# Mutations in a minibinder designed against phosphopantetheine adenylyltransferase

## Target and site

The target was bacterial phosphopantetheine adenylyltransferase, an enzyme of coenzyme A biosynthesis.

Target sequence: MKRIIYPGTFDPLHYGHIDITKRAAKLFDEVHICISDNLHKNPLFSHEERMDMIEECVHDISNVYVHSNPENLVIRFAKEQDAVAIIRGLRHVSDFELEFQMAMVNHGINPDISTILMVSNEKFLHLNSTIIRELAKYNTDLSKFVPKSIENKLIDKMKEKHG

Starting minibinder, 87 residues: ENKIYLLFSADLENPDESGLSEKIIAVLAAALGMSDKDFDELVRKAKRETKKEIGDKDIVSVIFTFKGNRYEAMFSREYGSMLLGKL

A model of the two together, with the target as the first chain:
């Protein structure tokens, strides 16, 4: 069983994340998307909101599963799922150095968990959830960044915050 | 381009063994579209090339050829970790 973990905040999910998910689903038996937050981060969407958004976008991919992991390390979650690798998206050369540093830290925690870095498709290199959240504040057309369902949720969320 | 890089634990003291479990080999080999056997050999090659170049450095990067393709390996001594990618 070739099972891998795709961790992230996904706040929100964008086409870059969907692309990585689809590519991984072709290579492995199971892809487990794992919503994990930084302890000190204040996300725009709740874990429940993000779960619903991701599930709506990936429900047609038969070997993709979505999980919420608010209180556990991704490496421990991977072990619980009997996975030996986590997958990360890589957009820029500067991300490469950071991901290598993260692999060094992960080895210190659990040397039995490997990392697979997938370089993002060129047309999605500009996608970043932080930038997408900022653009949503300016009533910007986000259809090239996120699926319609997610764009609608961004619009609704910004009305709540500015209304 | 569908470039993939693999980060895994590596021990340069035993370069004739990959040091990876069969389960890890199966997952990482699939990521590169290789057989398990070829991937195991690739890791052994990467370890040998890295060992030749590292000396007493903390981090080294090497480029080498394996079965007609070019690869880059970067190794960290502190963490015993290797980054491997096809060029």
């Amino acid at each position: 069983m070739k099972r891998i973990i795709y961790p992230g905040t996904f706040d929100p999910l964008h086409y870059g994340h969907i692309d990585i998910t689809k590519r991984a689903a072709k290579l492995f038996d199971e892809v487990h998307i794992c919503i994990s937050d930084n302890l000190h981060k204040n996300p725009l969407f709740s874990h429940e909101e993000r779960m619903d958004m991701i599930e709506e976008c990936v429900h047609d991919i038969s070997n993709v599963y979505v999980h919420s992991n608010p209180e556990n390390l991704v490496i421990r979650f991977a072990k619980e799922q009997d996975a030996v690798a986590i997958i990360r998206g890589l957009r820029h050369v500067s991300d490469f150095e950071l991901e290598f540093q993260m692999a060094m830290v992960n080895h210190g925690i659990n040397p039995d968990i490997s990392t697979i870095l997938m370089v993002s498709n060129e047309k999605f290199l500009h996608l970043n959830s932080t930038i997408i959240r900022e653009l949503a504040k300016y009533n910007t057309d986000l259809s090239k960044f996120v699926p319609k369902s997610i764009e609608n949720k961004l619009i609704d969320k910004m009305k709540e915050k500015h209304g | 381009e569908n470039k993939i890089y693999l980060l895994f634990s590596a021990d340069l003291e035993n370069p004739d063994e990959s040091g990876l479990s069969e389960k890890i080999i199966a997952v990482l080999a699939a990521a590169l579209g290789m057989s398990d056997k070829d991937f195991d050999e690739l890791v052994r090659k990467a370890k040998r090339e890295t060992k030749k170049e590292i000396g007493d450095k903390d981090i080294v990067s090497v480029i080498f050829t394996f079965k007609g393709n070019r690869y880059e390996a970067m190794f960290s001594r502190e963490y015993g970790s290797m980054l491997l990618g096809k060029l």

The site centered on the target strand from Ser114 to Val119, with which the binder's first strand paired through backbone hydrogen bonds. On one side lay a target helix bearing Phe96, Phe100, Met104 and His107. On the other, the binder's first helix covered the target's Lys2, Phe28 and Val84.

All structures and effects on binding reported here were computed, and none was measured. Each trial was compared with the baseline, the best design up to that point.

## Trial 1: Asn2Trp and Leu7Met

Together, Asn2Trp and Leu7Met were predicted to weaken binding severely. The binder's Asn2, in a loop, had only grazed target Arg23, whereas Leu7, in the first strand, had touched target Phe100 and Ala103 and paired with the Thr115 backbone. Neither replacement held a stable contact. The binder shifted, and its Ser9, Lys23 and Ala31 also lost interactions. The damage could not be assigned to either mutation alone, and both were discarded.

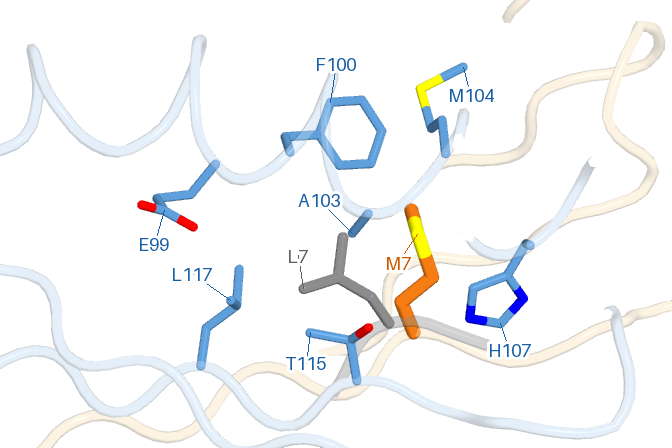
Leu7Met near target Phe100, Ala103 and Thr115, with the old side chain in gray, the new one in orange and target residues in blue. Here and below, any dashes link polar atoms that lie close in one sampled model; the discussion ignores those that don't recur across predictions.

## Trial 2: Ile24Gln

Ile24Gln came out ahead in the prediction and entered the baseline. At this position in the binder's first helix, glutamine rested against target Val84 just as isoleucine had. A polar tip may suit a spot beside the target loop around Asp112, but the unchanged contacts did not explain the gain.

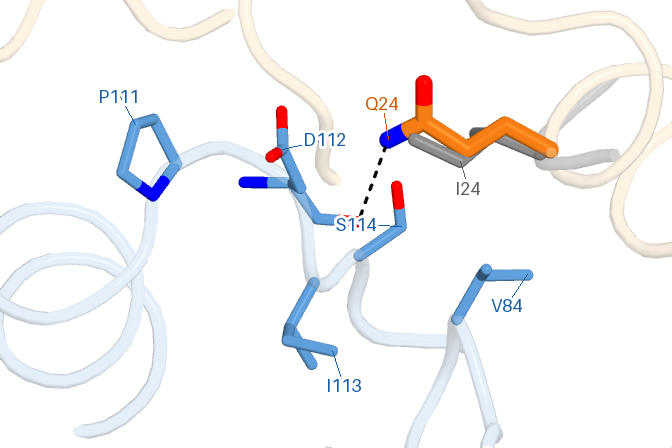
Ile24Gln with target Val84, Pro111 and Asp112.

## Trial 3: Asn2Glu

Asn2Glu was expected to enhance affinity and was carried forward. Asparagine had lain against target Arg23, and glutamate added a salt bridge to that contact. The binder's Ser9 also gained a backbone hydrogen bond with target His107. The favorable charge pairing may have outweighed repulsion from the target's nearby Asp19.

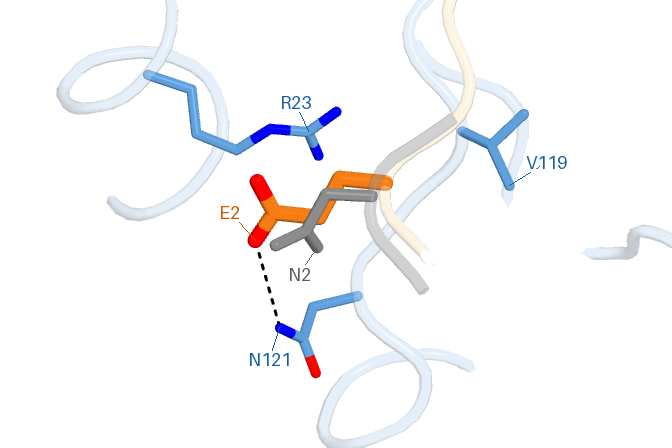
Asn2Glu with target Arg23, Val119 and Asn121.

## Trial 4: Ala26Glu and Ile63Lys

The combination of Ala26Glu and Ile63Lys left predicted binding about the same. In the binder's first helix, Glu26 made fuller contact with target Lys2 than alanine had, though without a salt bridge. Position 63, in the second strand, had no lasting target contact as either residue. Neither mutation was kept.

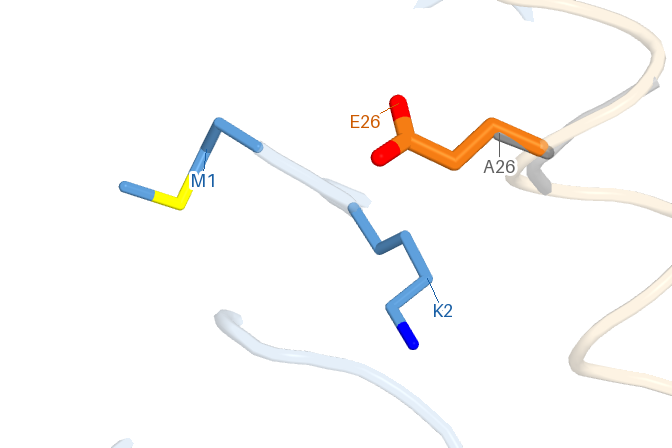
Ala26Glu beside target Met1 and Lys2.

## Trial 5: Leu28Lys

Leu28Lys was far inferior by the score and was dropped. Leucine had reached from the binder's first helix to target Ser114 and Ile116. Lysine hydrogen-bonded to Ser114 but gave up Ile116, while the binder's Ser9 lost its bonds to target His107 and Pro111. A few new contacts elsewhere did not compensate. A charged group was probably a poor substitute for nonpolar cover over the target strand.

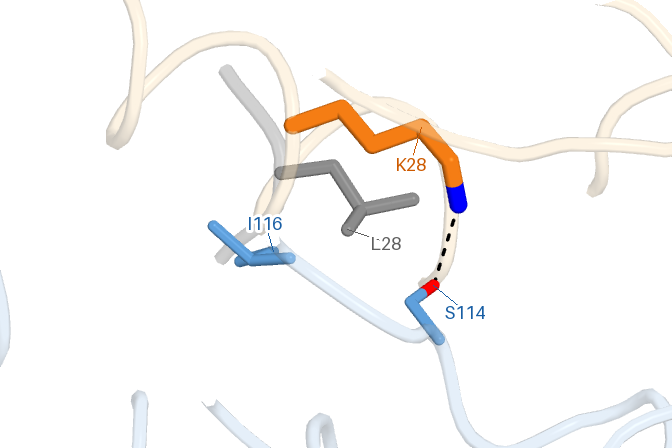
Leu28Lys with target Ser114 and Ile116.

## Trial 6: Leu28Val

Leu28Val was predicted to impair binding greatly, so leucine stayed. Valine retained target Ile116 but no longer reached Ser114. Along the same binder helix, Gln24 lost target Val84 and Ala31 lost target Phe28. Taken with the lysine result, this suggested that the position needed both nonpolar character and the length of leucine.

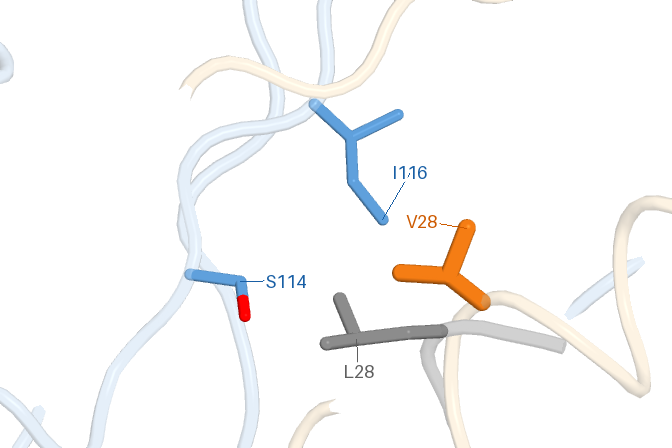
Leu28Val with target Ser114 and Ile116.

## Trial 7: Tyr5Leu and Phe75Tyr

Tyr5Leu with Phe75Tyr came out roughly level in the prediction. In the binder's first strand, Leu5 preserved tyrosine's contacts with target Phe96 and Leu117, including the backbone pairing, but lost Val119. In the third strand, Phe75 had brushed target Met104, and Tyr75 made no persistent contact. The aromatic ring at position 5 thus appeared dispensable. The baseline was unchanged.

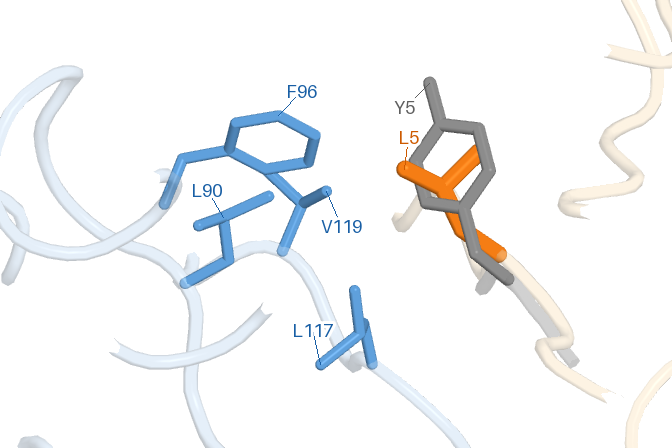
Tyr5Leu among target Leu90, Phe96, Leu117 and Val119.

## Trial 8: Ala26Glu

On its own, Ala26Glu was expected to have little effect on affinity and was not adopted. Glutamate again lay against target Lys2, which alanine had scarcely reached, and the binder's Ser81 picked up target Met104. Placing opposite charges side by side, without a salt bridge, apparently added little here.

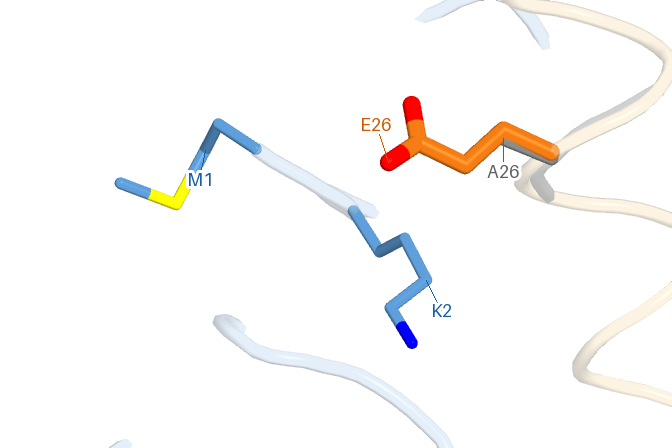
Ala26Glu alone, next to target Met1 and Lys2.

## Trial 9: Lys3Glu

Lys3Glu made no appreciable difference by the score. Just ahead of the binder's first strand, both residues touched target Val119 and formed a backbone hydrogen bond with it. Such a bond does not require a particular side chain, which may explain why reversing the charge was tolerated. Lysine was retained.

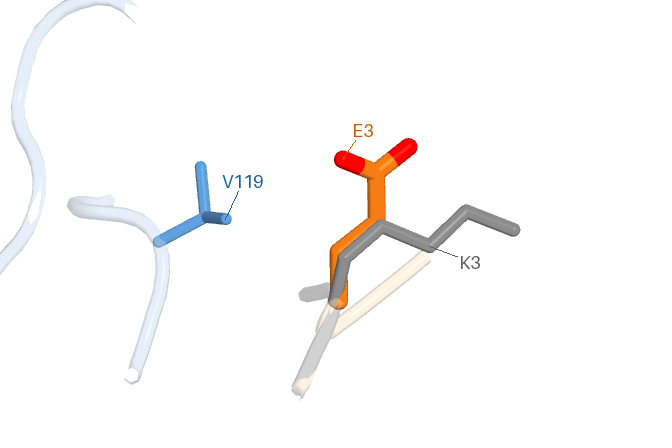
Lys3Glu beside target Val119.

## Trial 10: Met74Lys

Met74Lys was predicted to weaken binding and was set aside. Methionine, in the binder's third strand, had rested on target Phe100. Lysine kept that contact and added a salt bridge with target Glu97. The cost of drawing a charge out of water next to an aromatic ring may have exceeded the value of the new pairing.

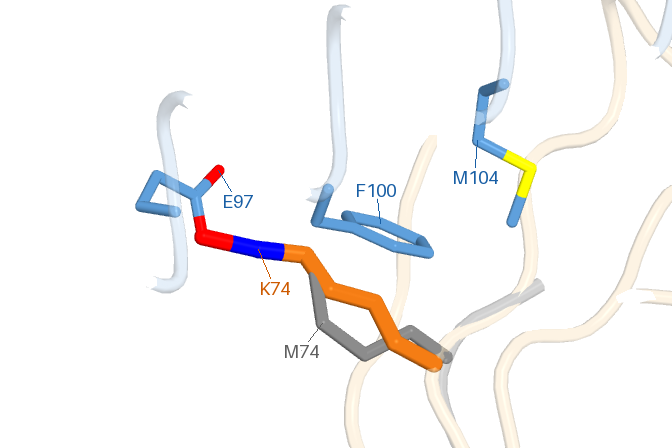
Met74Lys with target Glu97, Phe100 and Met104.

## Trial 11: Phe75Tyr

Phe75Tyr alone left the expected affinity essentially unchanged and was not kept. The binder's marginal contact with target Met104 disappeared. Elsewhere, its Gln24 gained a hydrogen bond to the target Asp112 backbone, while its Leu7 and Ser9 lost contacts with target His107. Position 75 seemed too peripheral for an added hydroxyl to matter.

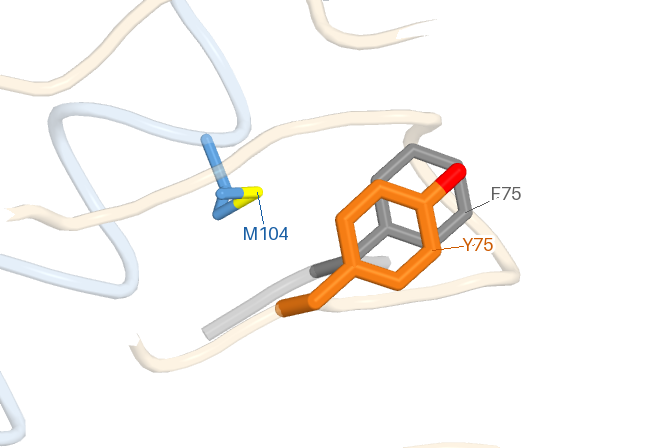
Phe75Tyr near target Met104.

## Trial 12: Leu83Ile

In the prediction, Leu83Ile finished about even with the baseline, which kept leucine. From the binder's fourth strand, leucine had touched target Phe96 and Phe100, whereas isoleucine touched only Phe100. The binder's Leu7, Met74 and Ser76 also shed contacts. This nonpolar patch appeared to tolerate some rearrangement when the side chain stayed hydrophobic and similar in size.

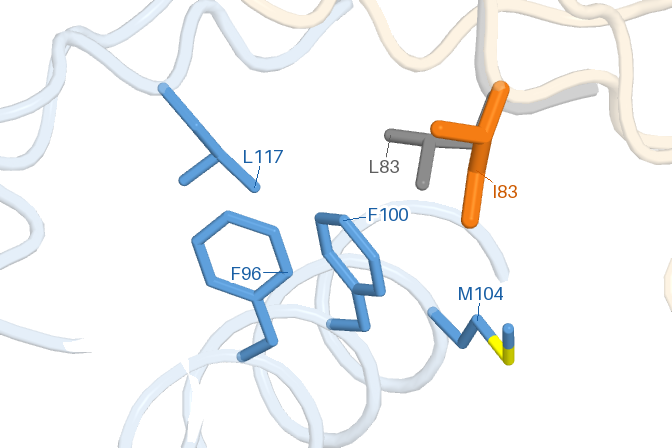
Leu83Ile with target Phe96, Phe100, Met104 and Leu117.

## Trial 13: Tyr5Leu and Ile59Glu

Paired with Ile59Glu, Tyr5Leu was predicted to improve binding, and both mutations joined the baseline. Leu5 again held target Phe96 and Leu117 while releasing Val119. Position 59, in the binder's second strand, had no stable target contact before or after.

The surrounding contacts were redistributed. The binder's Ser9 settled against target Pro111, its Gln24 bonded to the target Asp112 backbone, and its Tyr79 formed a backbone hydrogen bond with target His107. Its Leu7 and Ser9 lost contacts with His107, and Leu7 no longer nestled against target Thr115. Tyr5Leu had been neutral alongside Phe75Tyr, but Ile59Glu was never tested alone, so the gain could be credited only to the pair.

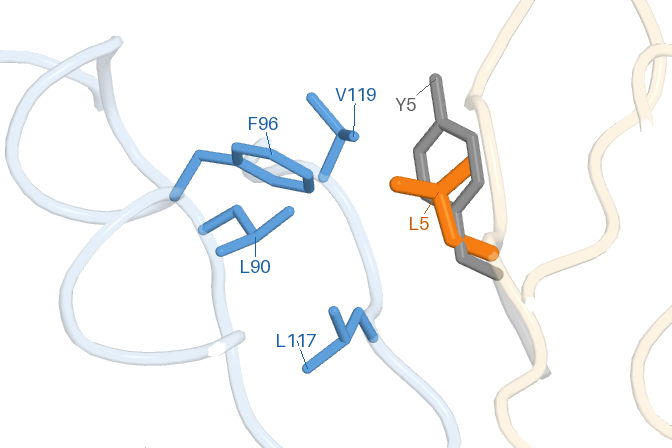
Tyr5Leu, made together with Ile59Glu, among target Leu90, Phe96, Leu117 and Val119.

## Trial 14: Glu2Asn

The reversion Glu2Asn fell far behind in the prediction, and glutamate remained. In this baseline, the binder's Glu2 only skimmed target Arg23, and asparagine actually made closer contact, so the contacts did not account for the loss. The result nevertheless agreed with trial 3. A negative charge near Arg23 may have helped even without a persistent salt bridge.

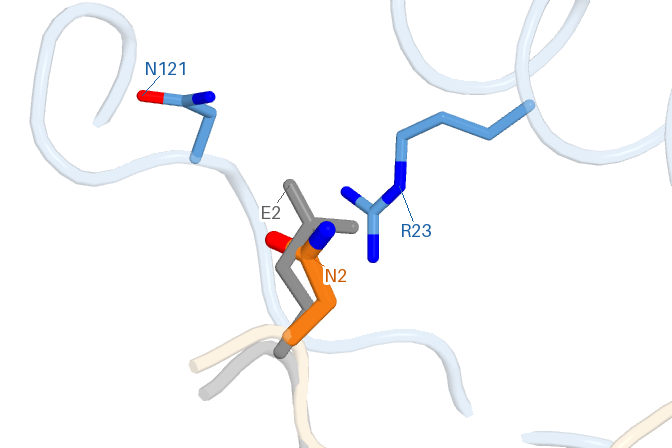
Glu2Asn with target Arg23 and Asn121.

## Trial 15: Glu41Lys

Predicted binding hardly moved with Glu41Lys, which was not retained. Neither side chain at this position in the binder's second helix engaged the target, consistent with the lack of response to a charge reversal.

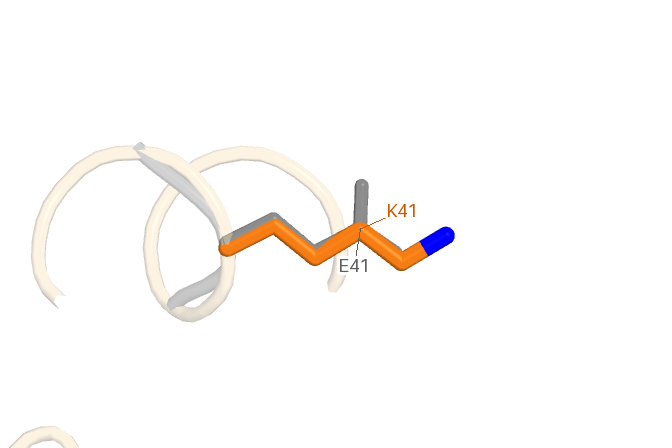
Glu41Lys, with no target residue close enough to be drawn.

## Trial 16: Val27Trp

Val27Trp was expected to reduce affinity sharply and was rejected. Valine, in the binder's first helix, had fitted against target Lys2, Phe28 and Val84. Tryptophan kept these partners, reached target Met1 and hydrogen-bonded to the target Arg3 backbone. However, the binder's Ala30 lost target Phe28, its Leu5 lost target Phe96, and contacts around its Ser9 rearranged. The bulky ring probably disturbed the seating of the binder more than its added contacts could repay.

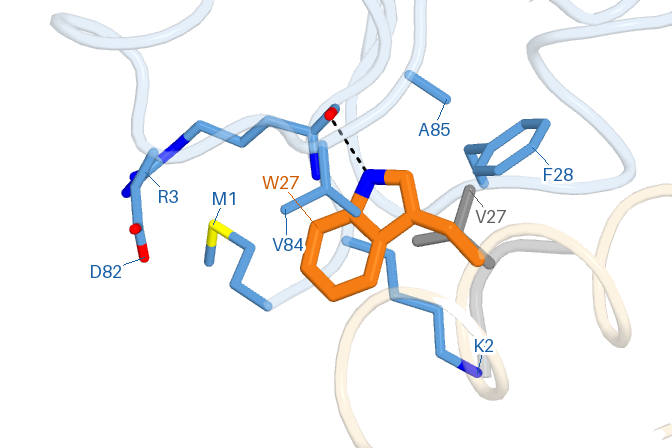
Val27Trp with target Met1, Lys2, Arg3, Phe28 and Val84.

## Final design

The best design was the baseline established in trial 13, carrying Asn2Glu, Tyr5Leu, Ile24Gln and Ile59Glu. It was far superior to the starting design by the score, and its interface was predicted with confidence.

Final sequence: EEKILLLFSADLENPDESGLSEKQIAVLAAALGMSDKDFDELVRKAKRETKKEIGDKDEVSVIFTFKGNRYEAMFSREYGSMLLGKL

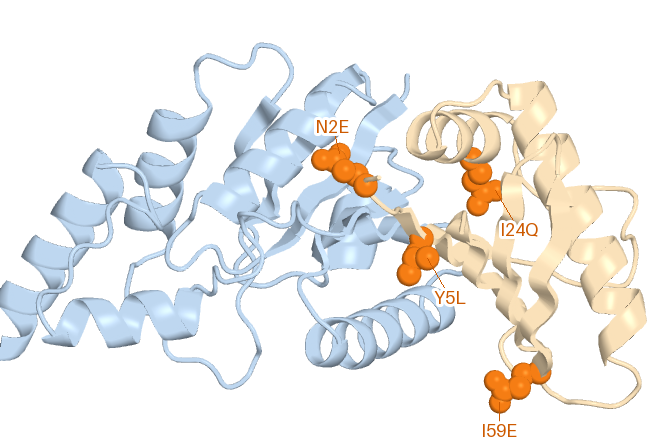
The final complex, with the target in pale blue, the binder in pale orange and side chains that differ from the start as orange spheres.

## What the predictions favored at this target

The predictions favored a binder strand whose positions 3, 5 and 7 paired with the backbone of target Val119, Leu117 and Thr115, flanked by closely fitting nonpolar side chains. In the final design, the binder's Leu5, Leu7, Met74 and Leu83 covered the target helix at Phe96, Phe100, Ala103 and Met104, and its residues 79 to 81 met target His107. Methionine was preferred to lysine at binder position 74, while position 83 accepted leucine or isoleucine.

On the binder's first helix, the predictions favored compact valine at position 27, against target Phe28 and Val84, and leucine at position 28, spanning target Ser114 and Ile116. Polar residues suited the margins: glutamate at binder position 2 near target Arg23, and glutamine at position 24 near target Asp112. The binder's Lys23 formed a salt bridge with target Asp82 but was never varied. The changes tried at binder positions 3, 26, 41 and 75 mattered little.

The substitutions to avoid, according to the predictions, were a bulky ring at binder position 27, a shorter or charged side chain at 28, lysine at 74, a return to asparagine at 2, and the combination of Trp2 with Met7. An added hydrogen bond or salt bridge did not improve predicted binding when it came from placing a charge or excess bulk in these nonpolar patches.